Scientist: The target is a PqqD family peptide modification chaperone from Nocardioides: MTRPSRVARSAWTDWYVDGDDSAVFVDDQVLVLSPLATRLLHHVDGEVTVASLADALVREFGAPAGGDATAATEAVVGELTASGVLVEVAG

The starting nanobody, numbered sequentially along its chain: QVQLVETGGGLVQAGGSLRLSCAASGNSISLYAMGWYRQAPGKQRELVAAIFRYGTAMYADSVQGRFTISRDNAKNAVYLQMNSLTPEDTAVYFCNAQKVSDIASVSSPQYWGQGTQVTVSS

A model of the two together, with the target as the first chain:
């Protein structure tokens, strides 16, 4: 089975943007997000694909050095999903 | 690495005020989101307030309007002003620092102080 490539925001309480950084309040704790994760989260409106997130990030920051924007985006999405900030959605 | 030492705890009557201080060393707090958590006996530790690198603050509902978190990067310190205290505020209060990293998206190292006791008598 191919893993789902779509994500949405999980059911967290609040999102606090602070300049280039942000934090979410999830399960009674503050989770601080890096600038890259913050910009990615801005692009998650409803259900979105990892491919569309990669495209948005390349538009804002340019392609990563050594060049696989999709892989870099998958890594950030993986960290956000493991921490409970994002959830994977089915097909 | 950052080391955190809390001071300012003590015994206070209900309705009173107290100011906690958190002195940081080993690194500049300008790199960190800072926070105060508390733990009452037999309860889980809970967030009280956080203040982020550029000054945005958040508060638990139970303390909103009564407590104020602030940071002073020049003094490498964080403060919690606690007003209108009630016995429900009795707890050990811990300072917390989370480093914001360009490398990790979320899972940044967290650092904790040893805590300072606040006791509010009726």
């Amino acid at each position: 089975m191919t893993r789902p490539s779509r994500v949405a925001r999980s059911a967290w309480t609040d999102w606090y943007v602070d300049g280039d950084d942000s934090a979410v309040f999830v399960d009674d704790q503050v989770l601080v997000l890096s600038p890259l994760a913050t910009r990615l989260l801005h692009h998650v409106d409803g259900e979105v694909t990892v491919a569309s997130l990669a495209d948005a990030l390349v538009r804002e920051f340019g392609a990563p050095a050594g060049g696989d924007a999709t892989a870099a985006t998958e890594a950030v999405v993986g960290e956000l999903t493991a921490s409970g900030v994002l959830v994977e959605v089915a097909g | 690495q950052v080391q955190l030492v809390e001071t300012g705890g003590g015994l206070v009557q209900a309705g009173g005020s107290l100011r906690l201080s958190c002195a940081a060393s080993g690194n500049s707090i300008s790199l960190y989101a800072m926070g105060w958590y508390r733990q009452a006996p037999g309860k889980q530790r809970e967030l009280v307030a956080a203040i982020f690198r550029y000054g945005t603050a958040m508060y638990a509902d139970s303390v909103q309007g009564r407590f104020t978190i602030s940071r002073d990067n020049a003094k490498n310190a964080v403060y919690l002003q606690m007003n209108s205290l009630t016995p429900e505020d009795t707890a050990v209060y811990f300072c917390n620092a989370q480093k914001v990293s360009d490398i990790a998206s979320v899972s940044s190292p967290q650092y904790w102080g040893q805590g300072t006791q606040v006791t509010v008598s009726s």

All structures and binding effects here are computed, not measured.

What do Met58→Ile in the nanobody's CDR2 and Ser105→Ala in CDR3 do?

Colleague: Together they are predicted to boost binding, giving a new working design. Ile58 still touches the target's Tyr16 but loses Phe25. Ala105 gives up a hydroxyl bond to target Glu79, keeps its backbone hydrogen bonds to Ser34 and Glu79, and adds packing on Val76. A small nonpolar group may suit that helix surface, though either mutation could be responsible.

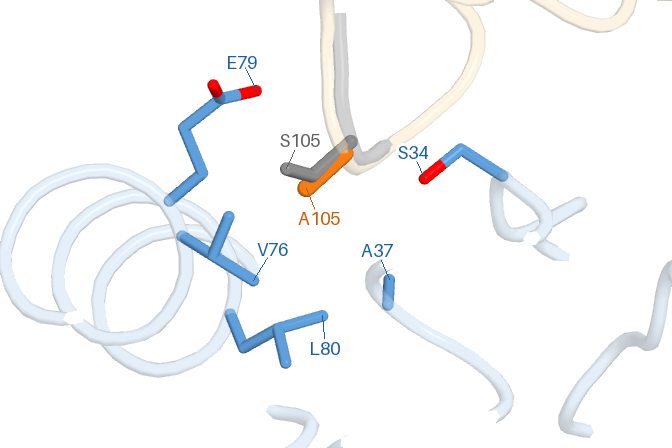
Ser105→Ala near target Ser34, Val76 and Glu79, with the old side chain gray, the new one orange and the target blue. Throughout, dashed lines are the polar contacts of just the one model drawn; a bond that most other predictions lack is treated as absent in the text.

Scientist: What about Phe52→Met, Gly55→Val and Ile58→Leu, all in CDR2?

Colleague: That variant is inferior by the score. Met52 keeps the target's Asp18 and Ala23 and reaches Ser22, but loses Tyr16 and Val30. Val55 and Leu58 preserve their predecessors' contacts. Lost packing or a loop strained without its glycine might explain it, but the effects can't be separated.

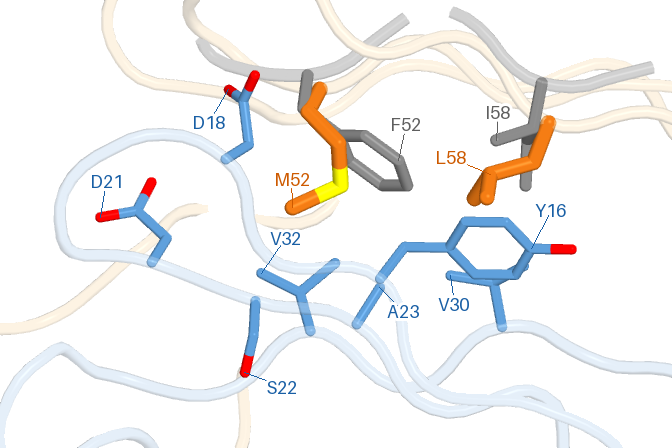
Phe52→Met and Ile58→Leu near target Tyr16, Asp18, Ala23 and Val30.

Scientist: And Arg53→Asn, Tyr54→Lys and Gly55→Pro in the same loop?

Colleague: They are predicted to diminish binding sharply, and no reliable complex emerges. All three original residues hydrogen-bond to the target's Asp18 through their backbones, and Arg53 forms a salt bridge with its Asp21. Asparagine lacks that charge and proline has no backbone NH to donate, so the grip may come apart.

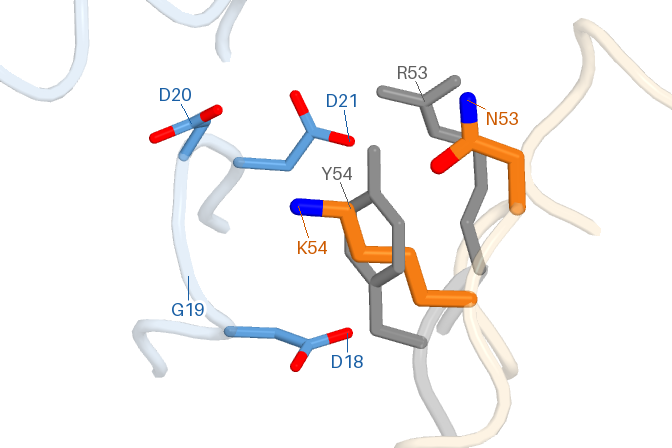
Arg53→Asn and Tyr54→Lys near target Asp18 and Asp21.

Scientist: How does Phe52→Tyr fare with Val100→Gly in CDR3?

Colleague: It is far inferior by the score, with no dependable placement on the target. Phe52 lies against target Tyr16, Asp18, Ala23 and Val30, where an added hydroxyl might not fit. Glycine removes the side chain touching target Asp21 and could loosen CDR3.

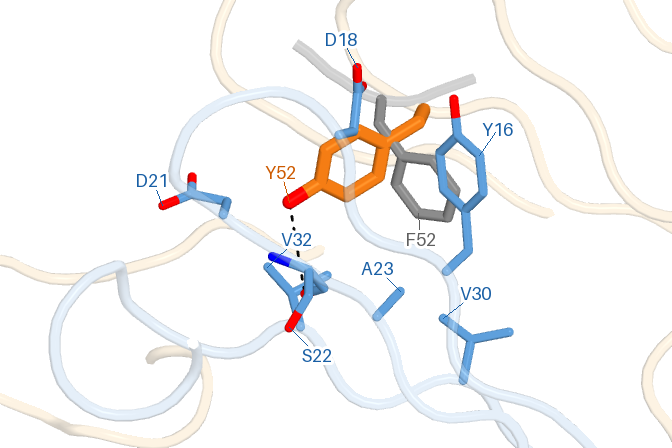
Phe52→Tyr among target Tyr16, Asp18, Ala23 and Val30.

Scientist: Suppose Gly55→Ser comes with Ser101→Thr and Ser107→Val in CDR3.

Colleague: The combination is predicted to diminish binding. Ser55 loses the backbone bond to target Asp18, while position 101 stays peripheral. Val107 packs on target Leu31 but loses the backbone pairing with Val32. The bond to target Ser34 passes from the nanobody's Ala105 to Val106, suggesting that CDR3 slips out of its earlier alignment.

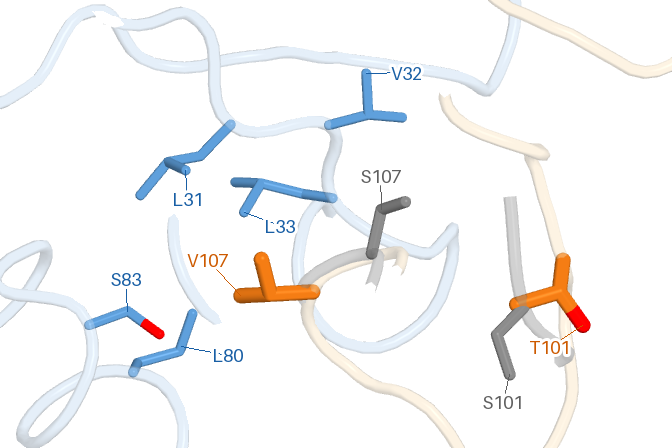
Ser107→Val and Ser101→Thr, with target Leu31, Val32 and Leu33.

Scientist: What happens with Phe52→Met plus Ala104→Ser and Gln110→Asn in CDR3?

Colleague: Predicted binding is about unchanged, so the working design stays. Met52 again trades the target's Tyr16 and Val30 for Ser22. Position 104 only grazes the target either way, and the shorter Asn110 drops a hydrogen bond to target Gln29. Those contacts seem dispensable, unless the effects cancel.

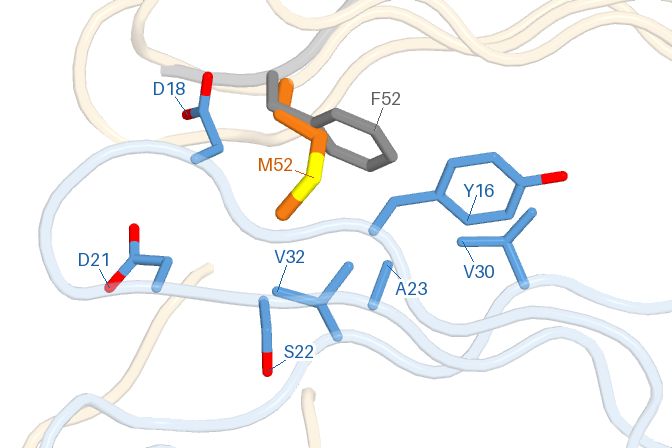
Phe52→Met near target Tyr16, Asp18, Ser22 and Ala23.

Scientist: Take Tyr54→Arg with Gln98→Ile and Ala104→Ser in CDR3.

Colleague: This variant is superior by the score and becomes the working design. Arg54 keeps its hold on target Asp18, adds a hydrogen bond to that residue's backbone and forms a salt bridge with Asp21, a natural match for an acidic turn. Ile98 exchanges hydrogen bonds to the backbone of target Val30 and Val32 for nonpolar packing on both. Ser104 remains marginal. Charge pairing and packing may both help.

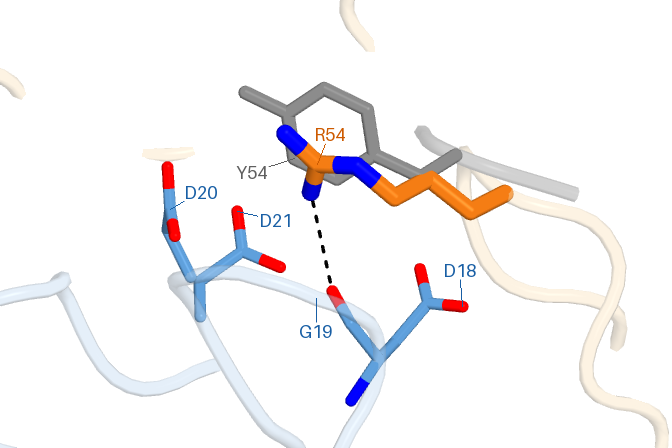
Tyr54→Arg beside target Asp18, Gly19, Asp20 and Asp21.

Scientist: From there, what do Arg54→Gly and Ala105→Val do?

Colleague: Binding is predicted to diminish greatly. Gly54 retains only a backbone bond to target Asp18, losing the packing and the salt bridge, and neighboring Arg53 loses its own bond to Asp18. Val105 reaches target Leu80 but sacrifices the backbone bond to Glu79. Both ends of the interface are disturbed, so neither mutation can be singled out.

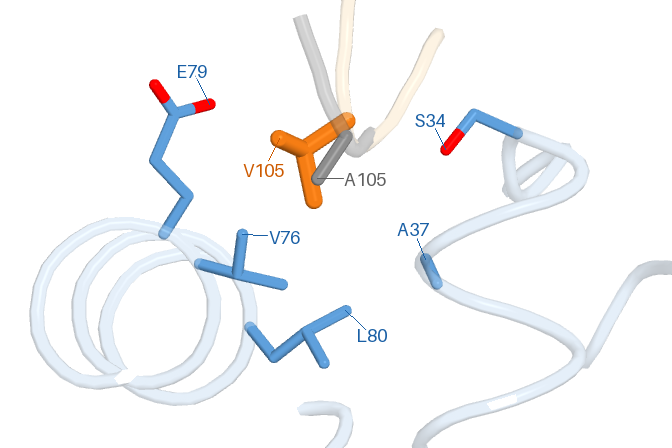
Ala105→Val near target Ser34, Val76, Glu79 and Leu80.

Scientist: How about Phe52→Lys with Ser108→Glu in CDR3?

Colleague: By the score it is much inferior, and its position on the target is uncertain. Lysine replaces a ring packed against target Tyr16, Asp18, Ala23 and Val30, while glutamate puts a charge where serine brushes target Val30 and Leu31. Either charge might be poorly accommodated, even with aspartates near the lysine.

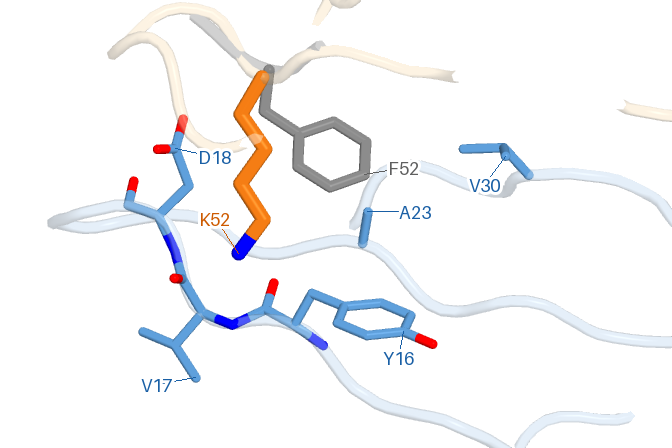
Phe52→Lys, laid onto the earlier design's pose, near target Tyr16, Asp18, Ala23 and Val30.

Scientist: What does Ala33→Thr in CDR1 do alone?

Colleague: The score is essentially level. Threonine packs against target Val32, which alanine hardly reaches, but other contacts fade, including the salt bridge from the nanobody's Arg54 to target Asp21. Gains and losses may offset each other, and Ala33 stays.

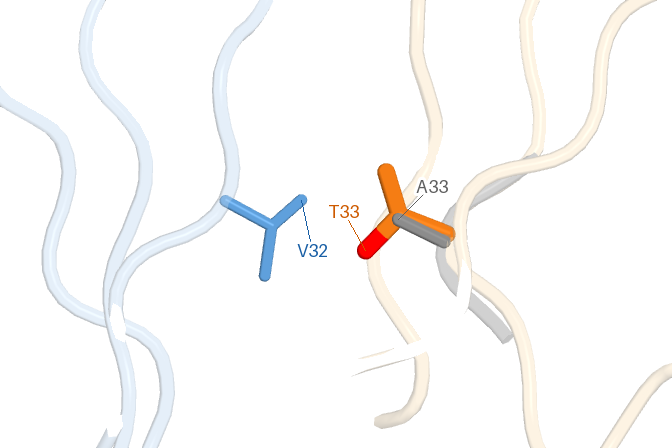
Ala33→Thr beside target Val32.

Scientist: And Ser104→Glu in CDR3?

Colleague: It makes little difference to predicted binding and isn't kept. Both side chains only skim the target's Ser34 and Glu79, so the new charge probably stays out in solvent.

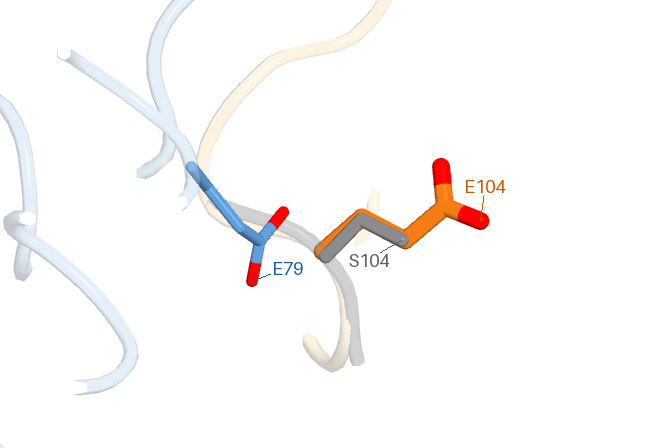
Ser104→Glu near target Glu79.

Scientist: What if Phe52→Met is paired with Thr56→Asn in CDR2?

Colleague: The pair scores about the same as the working design, which stands. Met52 makes the same exchange as before. Asn56 replaces threonine's hydrogen bond to target Asp18 with one to the backbone of Val17, while resting against Asp18. One polar contact may substitute for another.

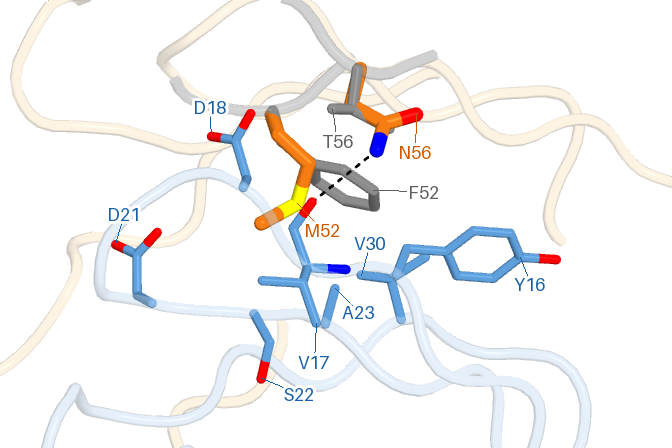
Phe52→Met and Thr56→Asn near target Val17, Asp18 and Ala23.

Scientist: What about Phe52→Glu by itself?

Colleague: It is predicted to boost binding and is carried forward. Glu52 keeps contact with target Tyr16, Asp18 and Ala23, adds Ser22, and hydrogen-bonds to the backbone of Ala23. It leaves target Val30, which the nanobody's Ala50 and Ile58 now cover, and framework Leu47 gains a backbone bond to target Asp28. These gains seem to outweigh the like charges of target Asp18 and Asp21, perhaps helped by the nanobody's adjacent arginines.

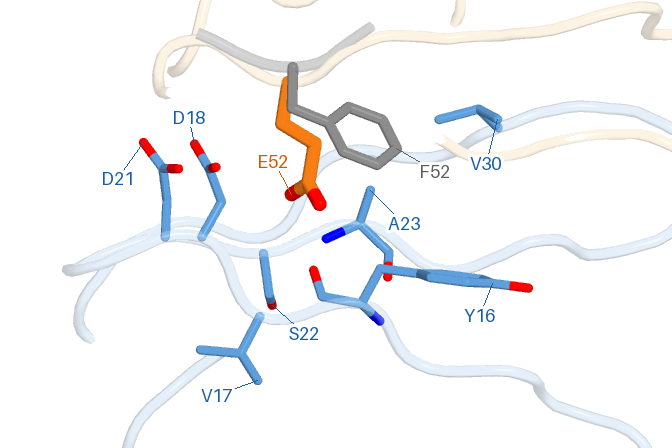
Phe52→Glu among target Tyr16, Asp18, Asp21, Ser22 and Ala23.

Scientist: Then Glu52→Val, with Ser104→Arg and Val106→Thr in CDR3?

Colleague: The result is inferior by the score. Val52 touches only target Asp18, and the nanobody's Arg54 loses salt bridges to target Asp20 and Asp21. Arg104 stays at the fringe. Val106 nestles among target Leu31, Leu33, Glu79, Leu80 and Ser83, whereas threonine keeps only Leu33, plausibly because its hydroxyl suits that leucine-rich patch poorly.

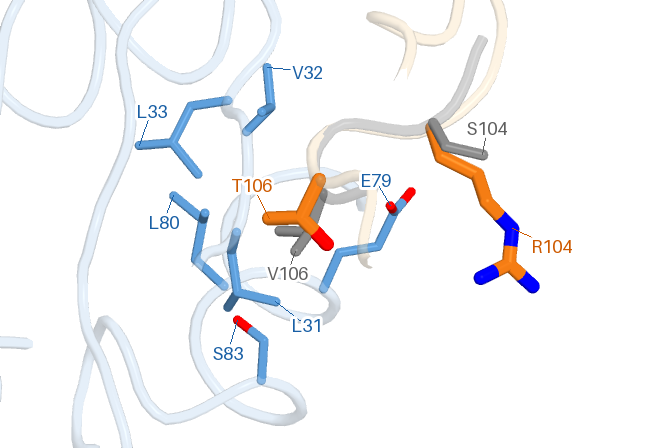
Val106→Thr and Ser104→Arg, with target Leu31, Leu33, Glu79 and Leu80.

Scientist: How do Ile58→Leu and Ile98→Leu compare?

Colleague: They are predicted to diminish binding by a wide margin. Leu58 still touches target Tyr16 and Val30, while Leu98 keeps Val32 but loses Val30. Isoleucine's branching may fit these strands better, but the contacts don't explain so large a drop.

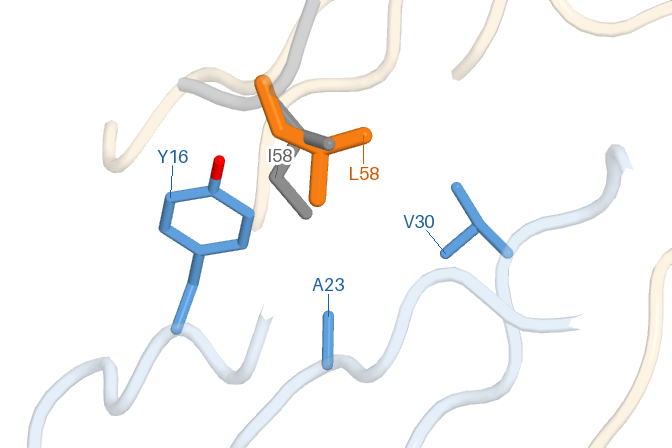
Ile58→Leu near target Tyr16, Ala23 and Val30.

Scientist: And Arg54→Tyr with Thr56→Phe?

Colleague: That variant is far inferior by the score. The nanobody docks differently, with Tyr54 against target Ala72, Ala75 and Val76, and Phe56 near Leu36, Pro64 and Thr73. Arg54's salt bridges to target Asp18, Asp20 and Asp21 disappear, as do Thr56's bonds to Asp18. The two rings probably can't replace that polar anchor.

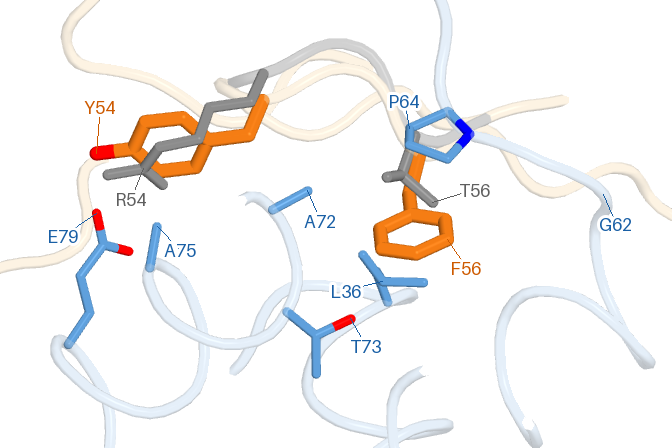
Thr56→Phe and Arg54→Tyr near target Leu36, Pro64, Ala72 and Ala75, with the old binder laid onto the new pose.

Scientist: Which design is best overall?

Colleague: The one carrying Phe52→Glu, Tyr54→Arg, Met58→Ile, Gln98→Ile, Ala104→Ser and Ser105→Ala. It is far superior to the start by the score, with a confidently predicted interface: QVQLVETGGGLVQAGGSLRLSCAASGNSISLYAMGWYRQAPGKQRELVAAIERRGTAIYADSVQGRFTISRDNAKNAVYLQMNSLTPEDTAVYFCNAIKVSDISAVSSPQYWGQGTQVTVSS

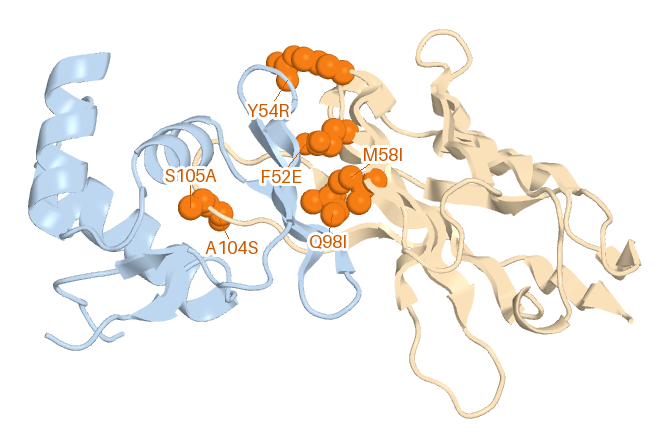
The final complex, with the target pale blue, the nanobody pale orange and side chains that differ from the start as orange spheres.

Scientist: What does this target want from a binder?

Colleague: The predictions favor a polar CDR2 grip on the target's Asp18, Asp20 and Asp21, using Arg53, Arg54 and a hydrogen-bonding side chain at 56. Glu52, reaching the backbone of target Ala23, is the only mutation that helps when tested alone.

They also favor nonpolar cover for the target's Tyr16, Val30 and Val32, from Ile58, Ile98 and Val100, with framework Leu47 on target Phe25. In CDR3, small Ala105 and Ser107 pair with the backbone of target Ser34 and Val32, while hydrophobic Val106 sits among the target's leucines. Position 104 appears tolerant.

Avoid replacing Gly55, stripping the charge from 53 or 54, putting leucine at both 58 and 98, or disturbing CDR3's backbone pairing. These cautions come from combined mutations, so the predictions leave each one's individual weight uncertain.